# Side-chain swaps in a minibinder against azurin

The target was bacterial azurin.

Target sequence: MRKFLLALSLSVLAMPLFAKDVTINGNDQMQFDVSEIKVKAGEEIKLTLNHTGKLPKNVMGHNVVVLALGTDSKAFAQAAQKAKDNDYIPAGSDAVIAHTKIIGGGESDTISFTIDKAGTYDFICSFPGHSFIMKGTIVVE

Starting binder sequence: SPERLRAAAEEFVRAFKNGDDEREVLKELFKEIDKEKDPDAMQEAYETAMRYIKNPFHAEFFSLFAKRLIEYRRKQQQ

A model of the two together, with the target as the first chain:
């Protein structure tokens, strides 16, 4: 009896990257145009934030901050307002999965990240006052 | 205009007293403040709203936003 060793190359593959392109627009009225993003666990997320307004970033700055599962986003936002010197991201926080820069009108920023664990994750703008309106979720399945 | 913003602040007070959702009513007032160019009118509407906000989380975030925008508008007039 002889086993055929097919070299199962695992090719794999080069999987085509499971990149999901996501665009979020933030405006001068302190609004995101997206409130829910759906992705698969392990899928690469390529997130672009555009500021479609005209106001400068020191007045109407926007970022997208993706928070770890179970983070109290209100408490995070309150701590964030004290972190002006770190783009309103609390230093040493382990609550942040990924974040863009703070941008002003006419600017854009793109980040890439992956979330492996299924769940519903919050995202906010951490610029002072903005998470009151500028928030949404990433649903990872 | 200052008159339209004053009317919007009065509508906020009515909606608040009617038990409307404070967050949603504040979002609508914010849109009207953001359209205004006169920082004194903006300050008046802000102060009117702040007298009625009950949720301290809402008050803190609203004040941080409004102060920055009002200061920006004042500098544009200089």
């Amino acid at each position: 009896m002889r086993k055929f060793l097919l070299a199962l190359s695992l090719s794999v593959l080069a999987m085509p990257l499971f990149a999901k392109d996501v665009t979020i627009n933030g405006n001068d009225q302190m609004q995101f145009d997206v409130s829910e993003i759906k992705v698969k666990a392990g899928e690469e997320i390529k997130l672009t934030l555009n500021h479609t307004g005209k106001l400068p970033k020191n007045v109407m700055g926007h970022n997208v901050v993706v928070l770890a599962l179970g983070t109290d986003s209100k408490a995070f936002a309150q701590a964030a307002q004290k972190a002006k010197d770190n783009d309103y991201i609390p230093a040493g926080s382990d609550a942040v999965i990924a974040h863009t820069k703070i941008i002003g009108g006419g600017e854009s920023d793109t980040i890439s990240f992956t979330i492996d664990k299924a769940g519903t994750y919050d995202f906010i703008c951490s610029f002072p006052g903005h998470s009151f309106i500028m928030k949404g979720t990433i649903v990872v399945e | 205009s200052p008159e339209r913003l004053r009317a919007a602040a009065e509508e906020f007070v009515r909606a608040f007293k009617n038990g409307d959702d404070e967050r949603e009513v504040l979002k609508e007032l914010f849109k009207e403040i953001d359209k205004e160019k006169d920082p004194d009118a903006m300050q008046e509407a802000y102060e009117t709203a702040m007298r009625y906000i009950k949720n301290p989380f809402h008050a803190e975030f609203f004040s941080l936003f409004a102060k920055r925008l009002i200061e920006y508008r004042r500098k544009q007039q200089q």

All structures and outcomes here are computed predictions, untested by experiment.

## Round 1: E60D

With E60D adopted, azurin was predicted to be held more weakly than by the starting design, the initial baseline. Glu60, on the binder's fourth helix, had hydrogen-bonded to the target's Gln78 and Gln81. The variant could not be placed reliably on azurin, so its contacts were unknown. Aspartate keeps the charge but is one carbon shorter, which suggests that reach mattered. Glu60 stayed.

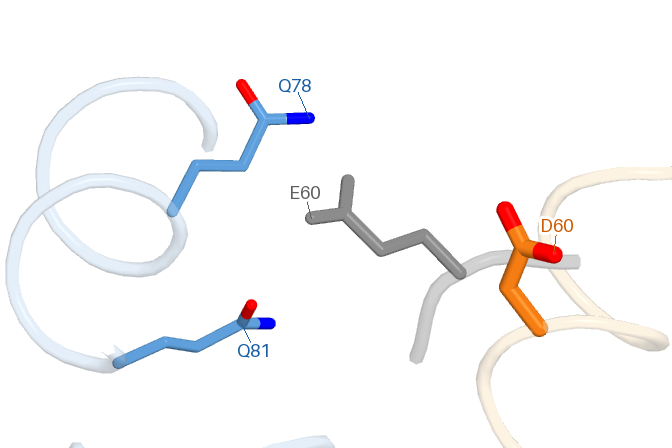
E60D beside the target's Gln78 and Gln81, with the old side chain in gray, the new one in orange and target residues in blue. The close-ups each come from a single predicted structure, whose polar contacts are dashed; the description keeps to bonds found in a majority of the models.

## Round 2: E60Y

With E60Y in place, the modelled binder underperformed the baseline. Again, no trustworthy bound arrangement emerged, and the swap was dropped. Tyrosine can form hydrogen bonds, but it is bulky and uncharged. Taken with the aspartate result, this suggests that azurin's Gln78 and Gln81 suited glutamate's particular combination of length, flexibility and accepting oxygens.

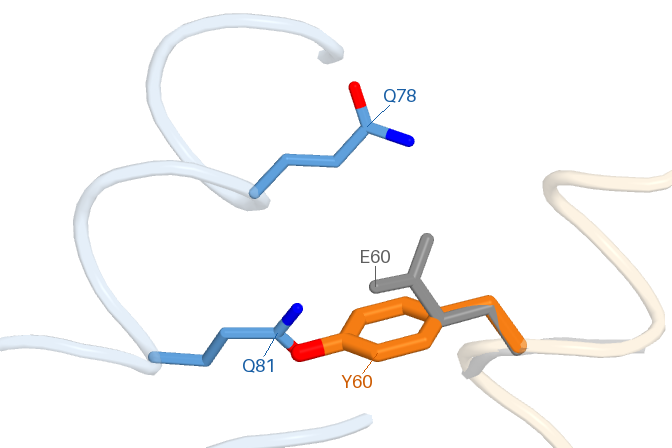
E60Y laid onto the earlier design's pose, with the target's Gln78 and Gln81.

## Round 3: Y72A

As a result of Y72A, predicted affinity fell. Further along the fourth helix, the binder's Tyr72 had rested against Leu55, Pro56 and Val59 in a target loop. The alanine variant's position on azurin was uncertain, but a methyl group probably could not cover that hydrophobic patch as the ring had. Tyr72 was kept.

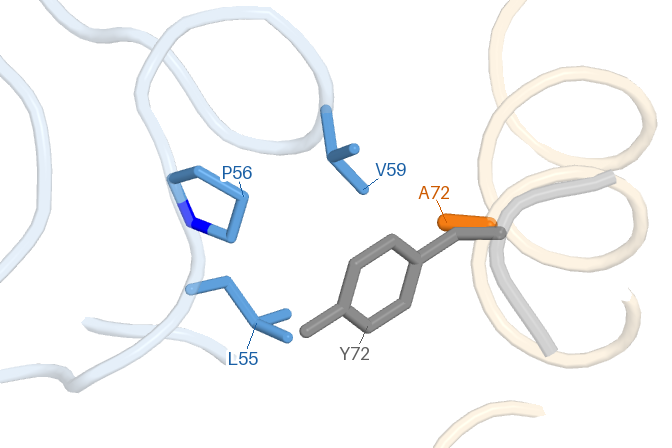
Y72A laid onto the earlier design's pose, with the target's Leu55, Pro56 and Val59.

## Round 4: F61Q

Once F61Q was made, the target was predicted to be held far more tightly. The binder's Phe61, on the fourth helix, had lain against azurin's Ala77, Gln78 and Gly129. Glutamine still touched Gly129, reached the target's Phe132, and hydrogen-bonded to its Gln81 and to both the side chain and backbone of its Ser131. An amide can donate and accept hydrogen bonds, so it probably satisfied polar groups that a phenyl ring could not.

Elsewhere, the binder's Arg23 gained a hydrogen bond to the backbone of azurin's Ile133, while the binder's Arg68 lost its bond to azurin's Tyr88. The F61Q design became the baseline.

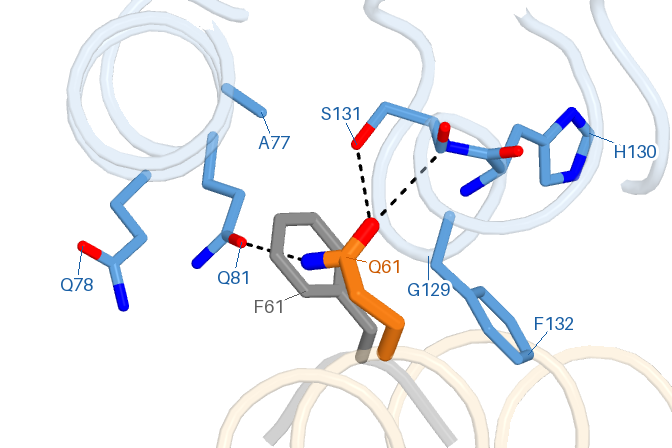
F61Q among the target's Ala77, Gln78, Gln81 and Gly129 through Phe132.

## Round 5: R68L

Carrying R68L, the binder appeared to match the baseline in predicted affinity. Arg68, on its fourth helix, had hydrogen-bonded to the backbone of the target's Asn58 and leaned on Val59 and Phe127. Leucine retained only the Phe127 contact. The lost bond may have been worth little, as is common where water competes for the same groups. The baseline kept arginine.

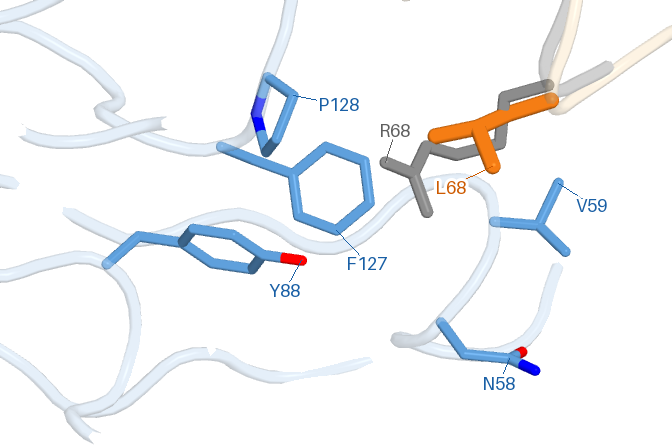
R68L with the target's Asn58, Val59, Tyr88, Phe127 and Pro128.

## Round 6: R23W

R23W caused a large loss of computed affinity. From the binder's second helix, Arg23 had hydrogen-bonded to the backbone of azurin's Phe132 and Ile133, despite sitting near the target's positively charged Lys135. Tryptophan touched Phe132 and Ile133 without those bonds, and the binder's Lys27 and Lys31 lost contact with the target's Gln31 and Gln29, respectively. Arginine's hold on the backbone probably helped seat the helix and outweighed the charge repulsion. The swap was rejected.

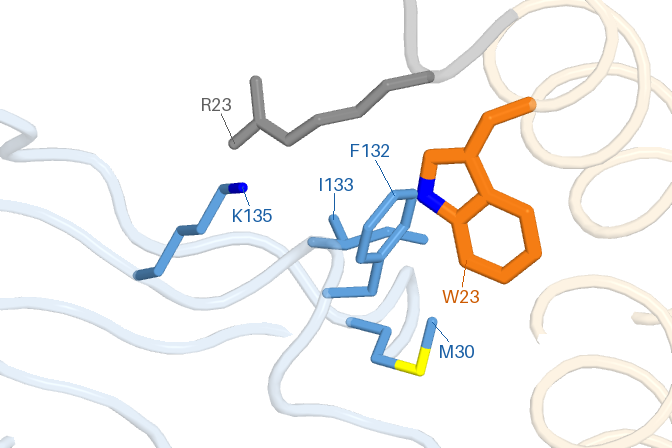
R23W with the target's Met30, Phe132, Ile133 and Lys135.

## Round 7: L69M

With L69M adopted, azurin was expected to be held about as tightly as before. Leu69, on the binder's fourth helix, had only grazed the target's Leu55 and Val59, whereas the longer methionine settled against both. Meanwhile, the binder's Gln61 lost its bond to the backbone of azurin's Ser131. These changes may have cancelled out, or each may have been minor. Leucine remained.

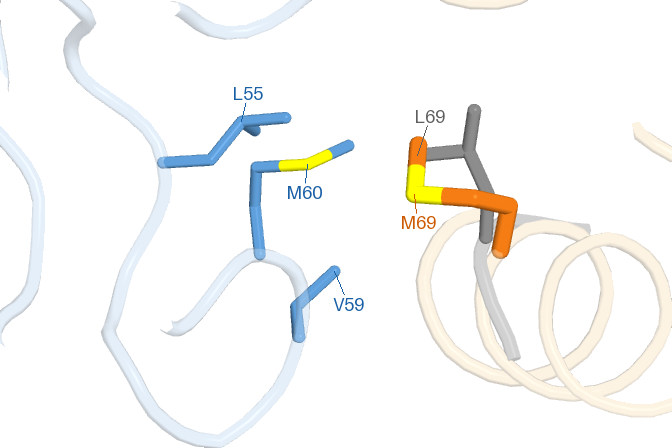
L69M near the target's Leu55, Val59 and Met60.

## Round 8: D34V

With D34V in place, the binder was predicted to outbind the baseline. Asp34, on its second helix, had touched azurin's Asp28 and Gln29, bringing negative charges close together. Valine stayed against Asp28 without carrying a charge, so relief of repulsion is the likely explanation.

Nearby, the binder's Phe30 traded contacts with the target's Phe132 and Ile133 for contact with Gln29. The binder's Gln61 again lost its bond to the backbone of azurin's Ser131. D34V joined F61Q in the baseline.

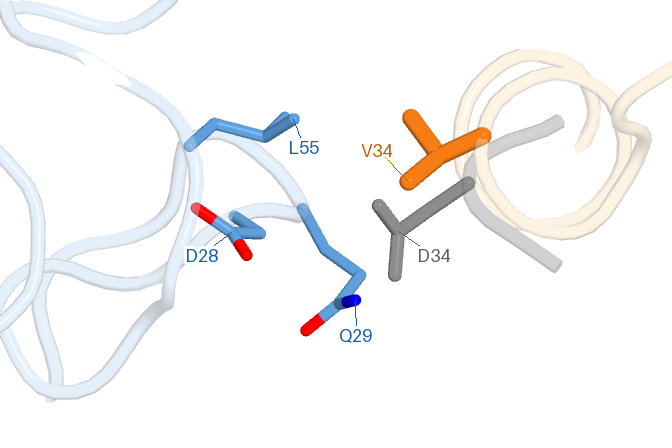
D34V with the target's Asp28, Gln29 and Leu55.

## Round 9: L69M

When L69M was repeated on the new baseline, predicted affinity was neither appreciably gained nor lost. Methionine again closed the gap that leucine had left to the target's Leu55 and Val59. This time, the binder's Gln61 regained its bond to the backbone of azurin's Ser131. Similar outcomes with that bond coming or going suggest that neither it nor the extra packing was decisive. The swap was set aside.

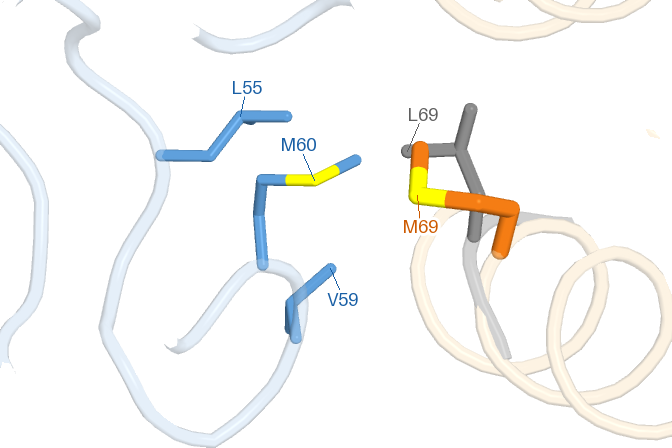
L69M alongside the target's Leu55, Val59 and Met60.

## Round 10: F30V

After F30V, the modelled binder held azurin more tightly. Phe30, on the binder's second helix, had pressed against the target's Gln29, Met30 and Met60. Valine touched the target's Met30 and Ile133 instead.

New contacts also linked the binder's Lys31 to azurin's Gln31 and its Phe57 to azurin's Ala77, while its Gln61 hydrogen-bonded to the backbone of azurin's His130. A smaller hydrophobic side chain may have let both helices settle more comfortably. F30V was carried forward with F61Q and D34V.

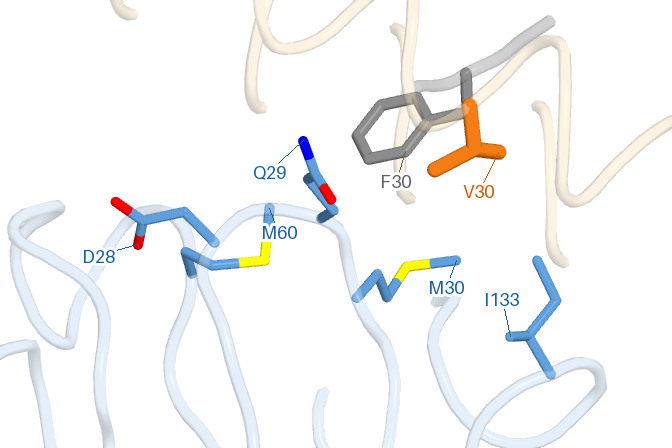
F30V among the target's Asp28, Gln29, Met30, Met60 and Ile133.

## Round 11: F65Y

With F65Y in place, the binder roughly matched the baseline in computed affinity. Phe65, on its fourth helix, had contacted azurin's Met30, Met60 and Gly129. Tyrosine kept Met30 and Gly129 but lost Met60, and the binder's Val34 picked up the target's Gln29. The added hydroxyl found no hydrogen-bond partner on azurin, which may explain why it offered no advantage. Phenylalanine stayed.

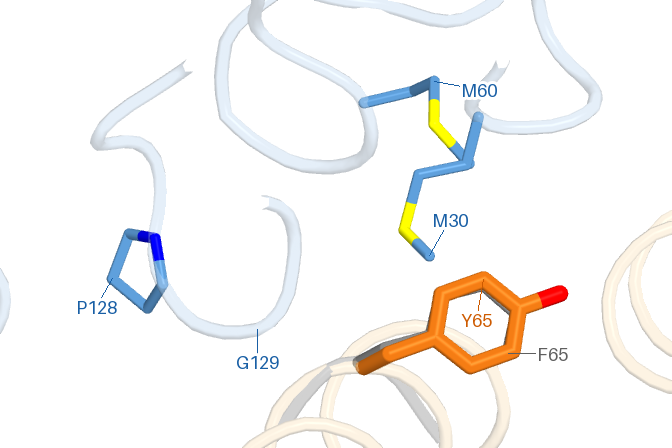
F65Y with the target's Met30, Met60, Pro128 and Gly129.

## Round 12: K27M

K27M left predicted affinity essentially unchanged. The binder's Lys27, on the second helix, had lain against the target's Ile133, and methionine did the same. The contact probably relied on lysine's hydrocarbon stem, which methionine can mimic, more than on its charged tip. The baseline retained lysine.

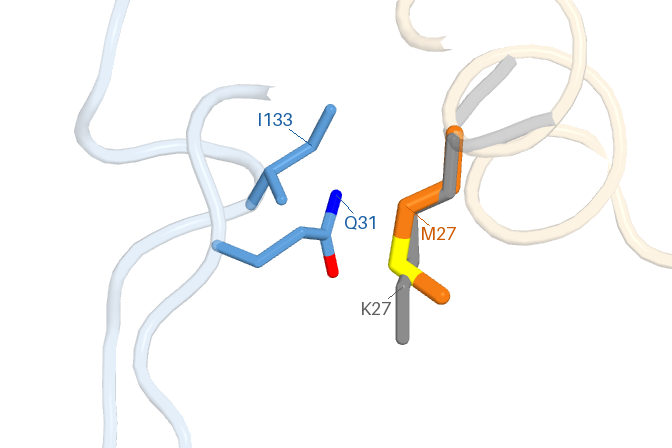
K27M beside the target's Gln31 and Ile133.

## Round 13: H58F

With H58F adopted, the target was predicted to be held about equally tightly. His58, on the binder's fourth helix, had rested on azurin's Phe132, and phenylalanine took over that contact. Either flat ring seemed adequate, with no evident reward for greater hydrophobicity. The swap was not kept.

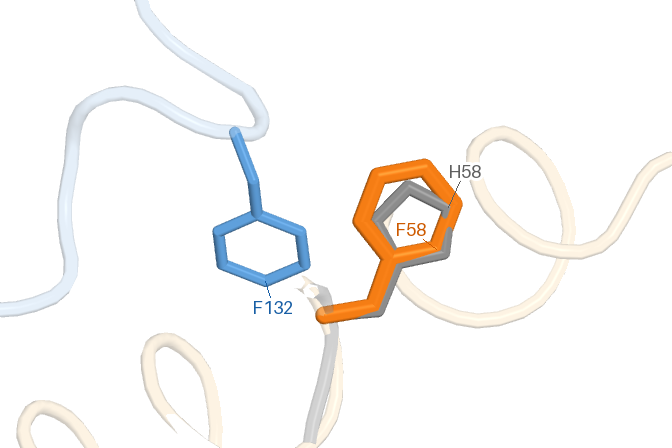
H58F next to the target's Phe132.

## Round 14: F65M

Bearing F65M, the modelled binder appeared level with the baseline. Like tyrosine, methionine preserved the contacts with azurin's Met30 and Gly129 and gave up Met60, which the binder's Val34 and Leu69 now touched. Position 65 seemed to accept several large, mostly nonpolar side chains, aromatic or otherwise. The binder kept Phe65.

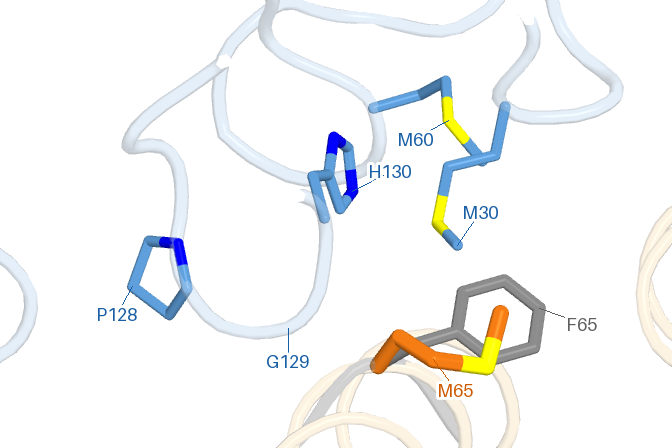
F65M with the target's Met30, Met60, Pro128, Gly129 and His130.

## Round 15: K31A

As a result of K31A, computed affinity neither rose nor fell appreciably. Lys31, on the binder's second helix, had reached the target's Gln29 and Gln31, while alanine reached only Gln29. Lysine had not hydrogen-bonded to either, so its extra length probably contributed little. The baseline was unchanged.

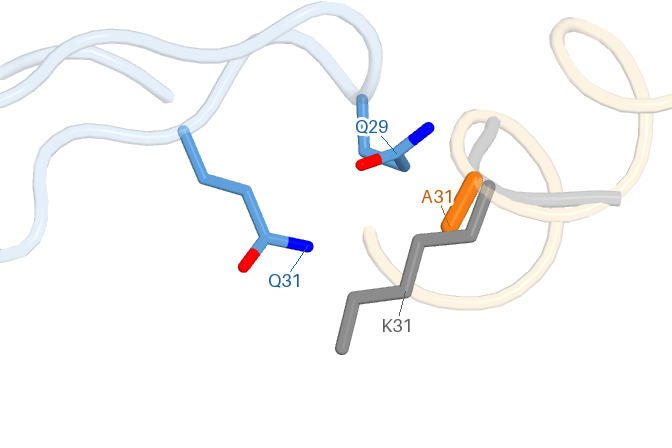
K31A beside the target's Gln29 and Gln31.

## Round 16: P2K

Following P2K, azurin was expected to be held much as before. Position 2 lay at the start of the binder's first helix, where neither proline nor lysine made lasting contact with the target. That probably explains why such a different side chain had so little effect. Proline stayed.

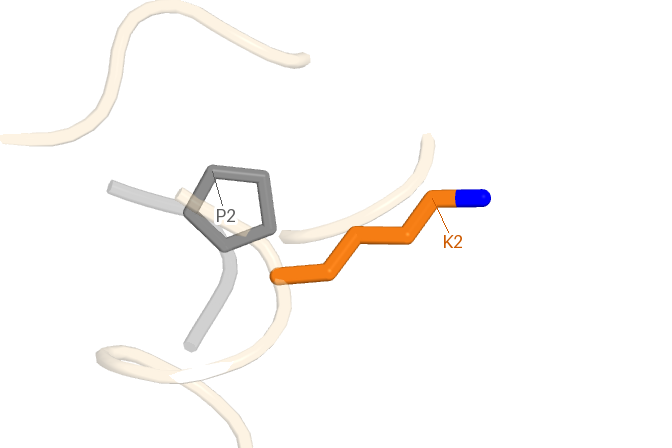
P2K on the binder, with no target residue close enough to be drawn.

## Round 17: F57E

With F57E in place, the binder was predicted to roughly equal the baseline. Phe57, on its fourth helix, had touched azurin's Lys74, Ala77, Gln78 and Phe132, whereas glutamate touched only Lys74. Attraction between opposite charges might have offset the lost packing, but no salt bridge appeared, so the contacts did not fully explain the result. The swap was left out.

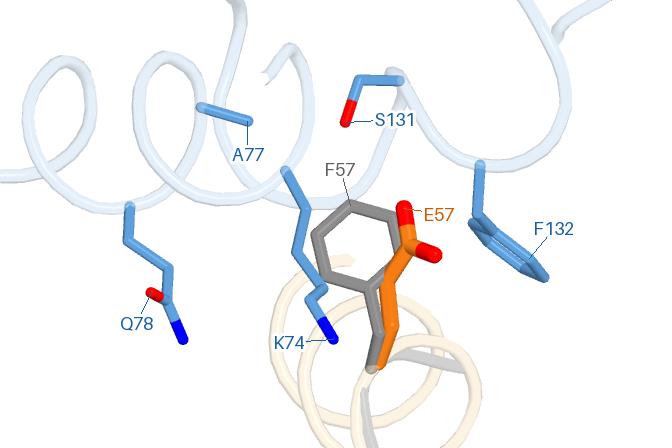
F57E among the target's Lys74, Ala77, Gln78, Ser131 and Phe132.

## The design with F30V, D34V and F61Q

The best design overall carried F30V, D34V and F61Q. It was predicted to bind far better than the starting design, and its interface was modelled with confidence.

Its sequence: SPERLRAAAEEFVRAFKNGDDEREVLKELVKEIVKEKDPDAMQEAYETAMRYIKNPFHAEQFSLFAKRLIEYRRKQQQ

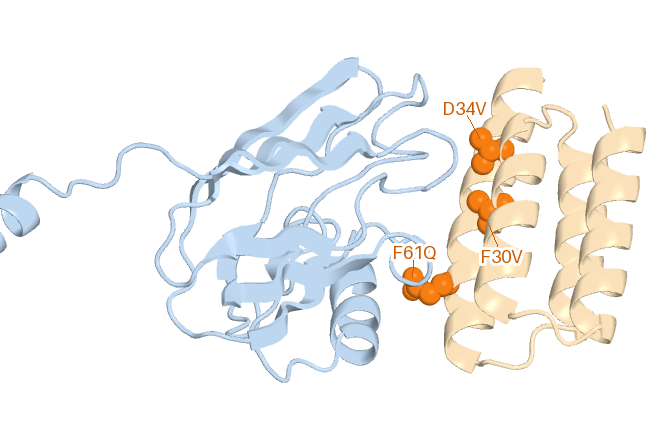
The whole complex, with azurin in pale blue, the binder in pale orange and the side chains changed by F30V, D34V and F61Q as orange spheres.

## What azurin wants from a binder

The predictions favored well-placed hydrogen bonds from the binder's second and fourth helices. Arg23 engaged the backbone of azurin's Phe132 and Ile133, Glu60 reached azurin's Gln78 and Gln81, and Gln61 bonded to azurin's loop at His130 and Ser131. At each of these binder positions, the aromatic residue tested fared worse, as did the shorter acid at 60.

Around those bonds, the predictions favored nonpolar surfaces of suitable size. On the binder, that meant tyrosine over alanine at 72, covering the target's Leu55, Pro56 and Val59, but valine over phenylalanine at 30, beside the target's Met30. They also favored uncharged valine at binder position 34, suggesting that an acid facing azurin's Asp28 is best avoided.

Binder position 65 accepted phenylalanine, tyrosine or methionine, and positions 27, 31, 57, 58, 68 and 69 tolerated the swaps tried. Extra contact alone did not reliably raise predicted affinity, which responded most to the side chains facing azurin's loop from Gly129 to Ile133.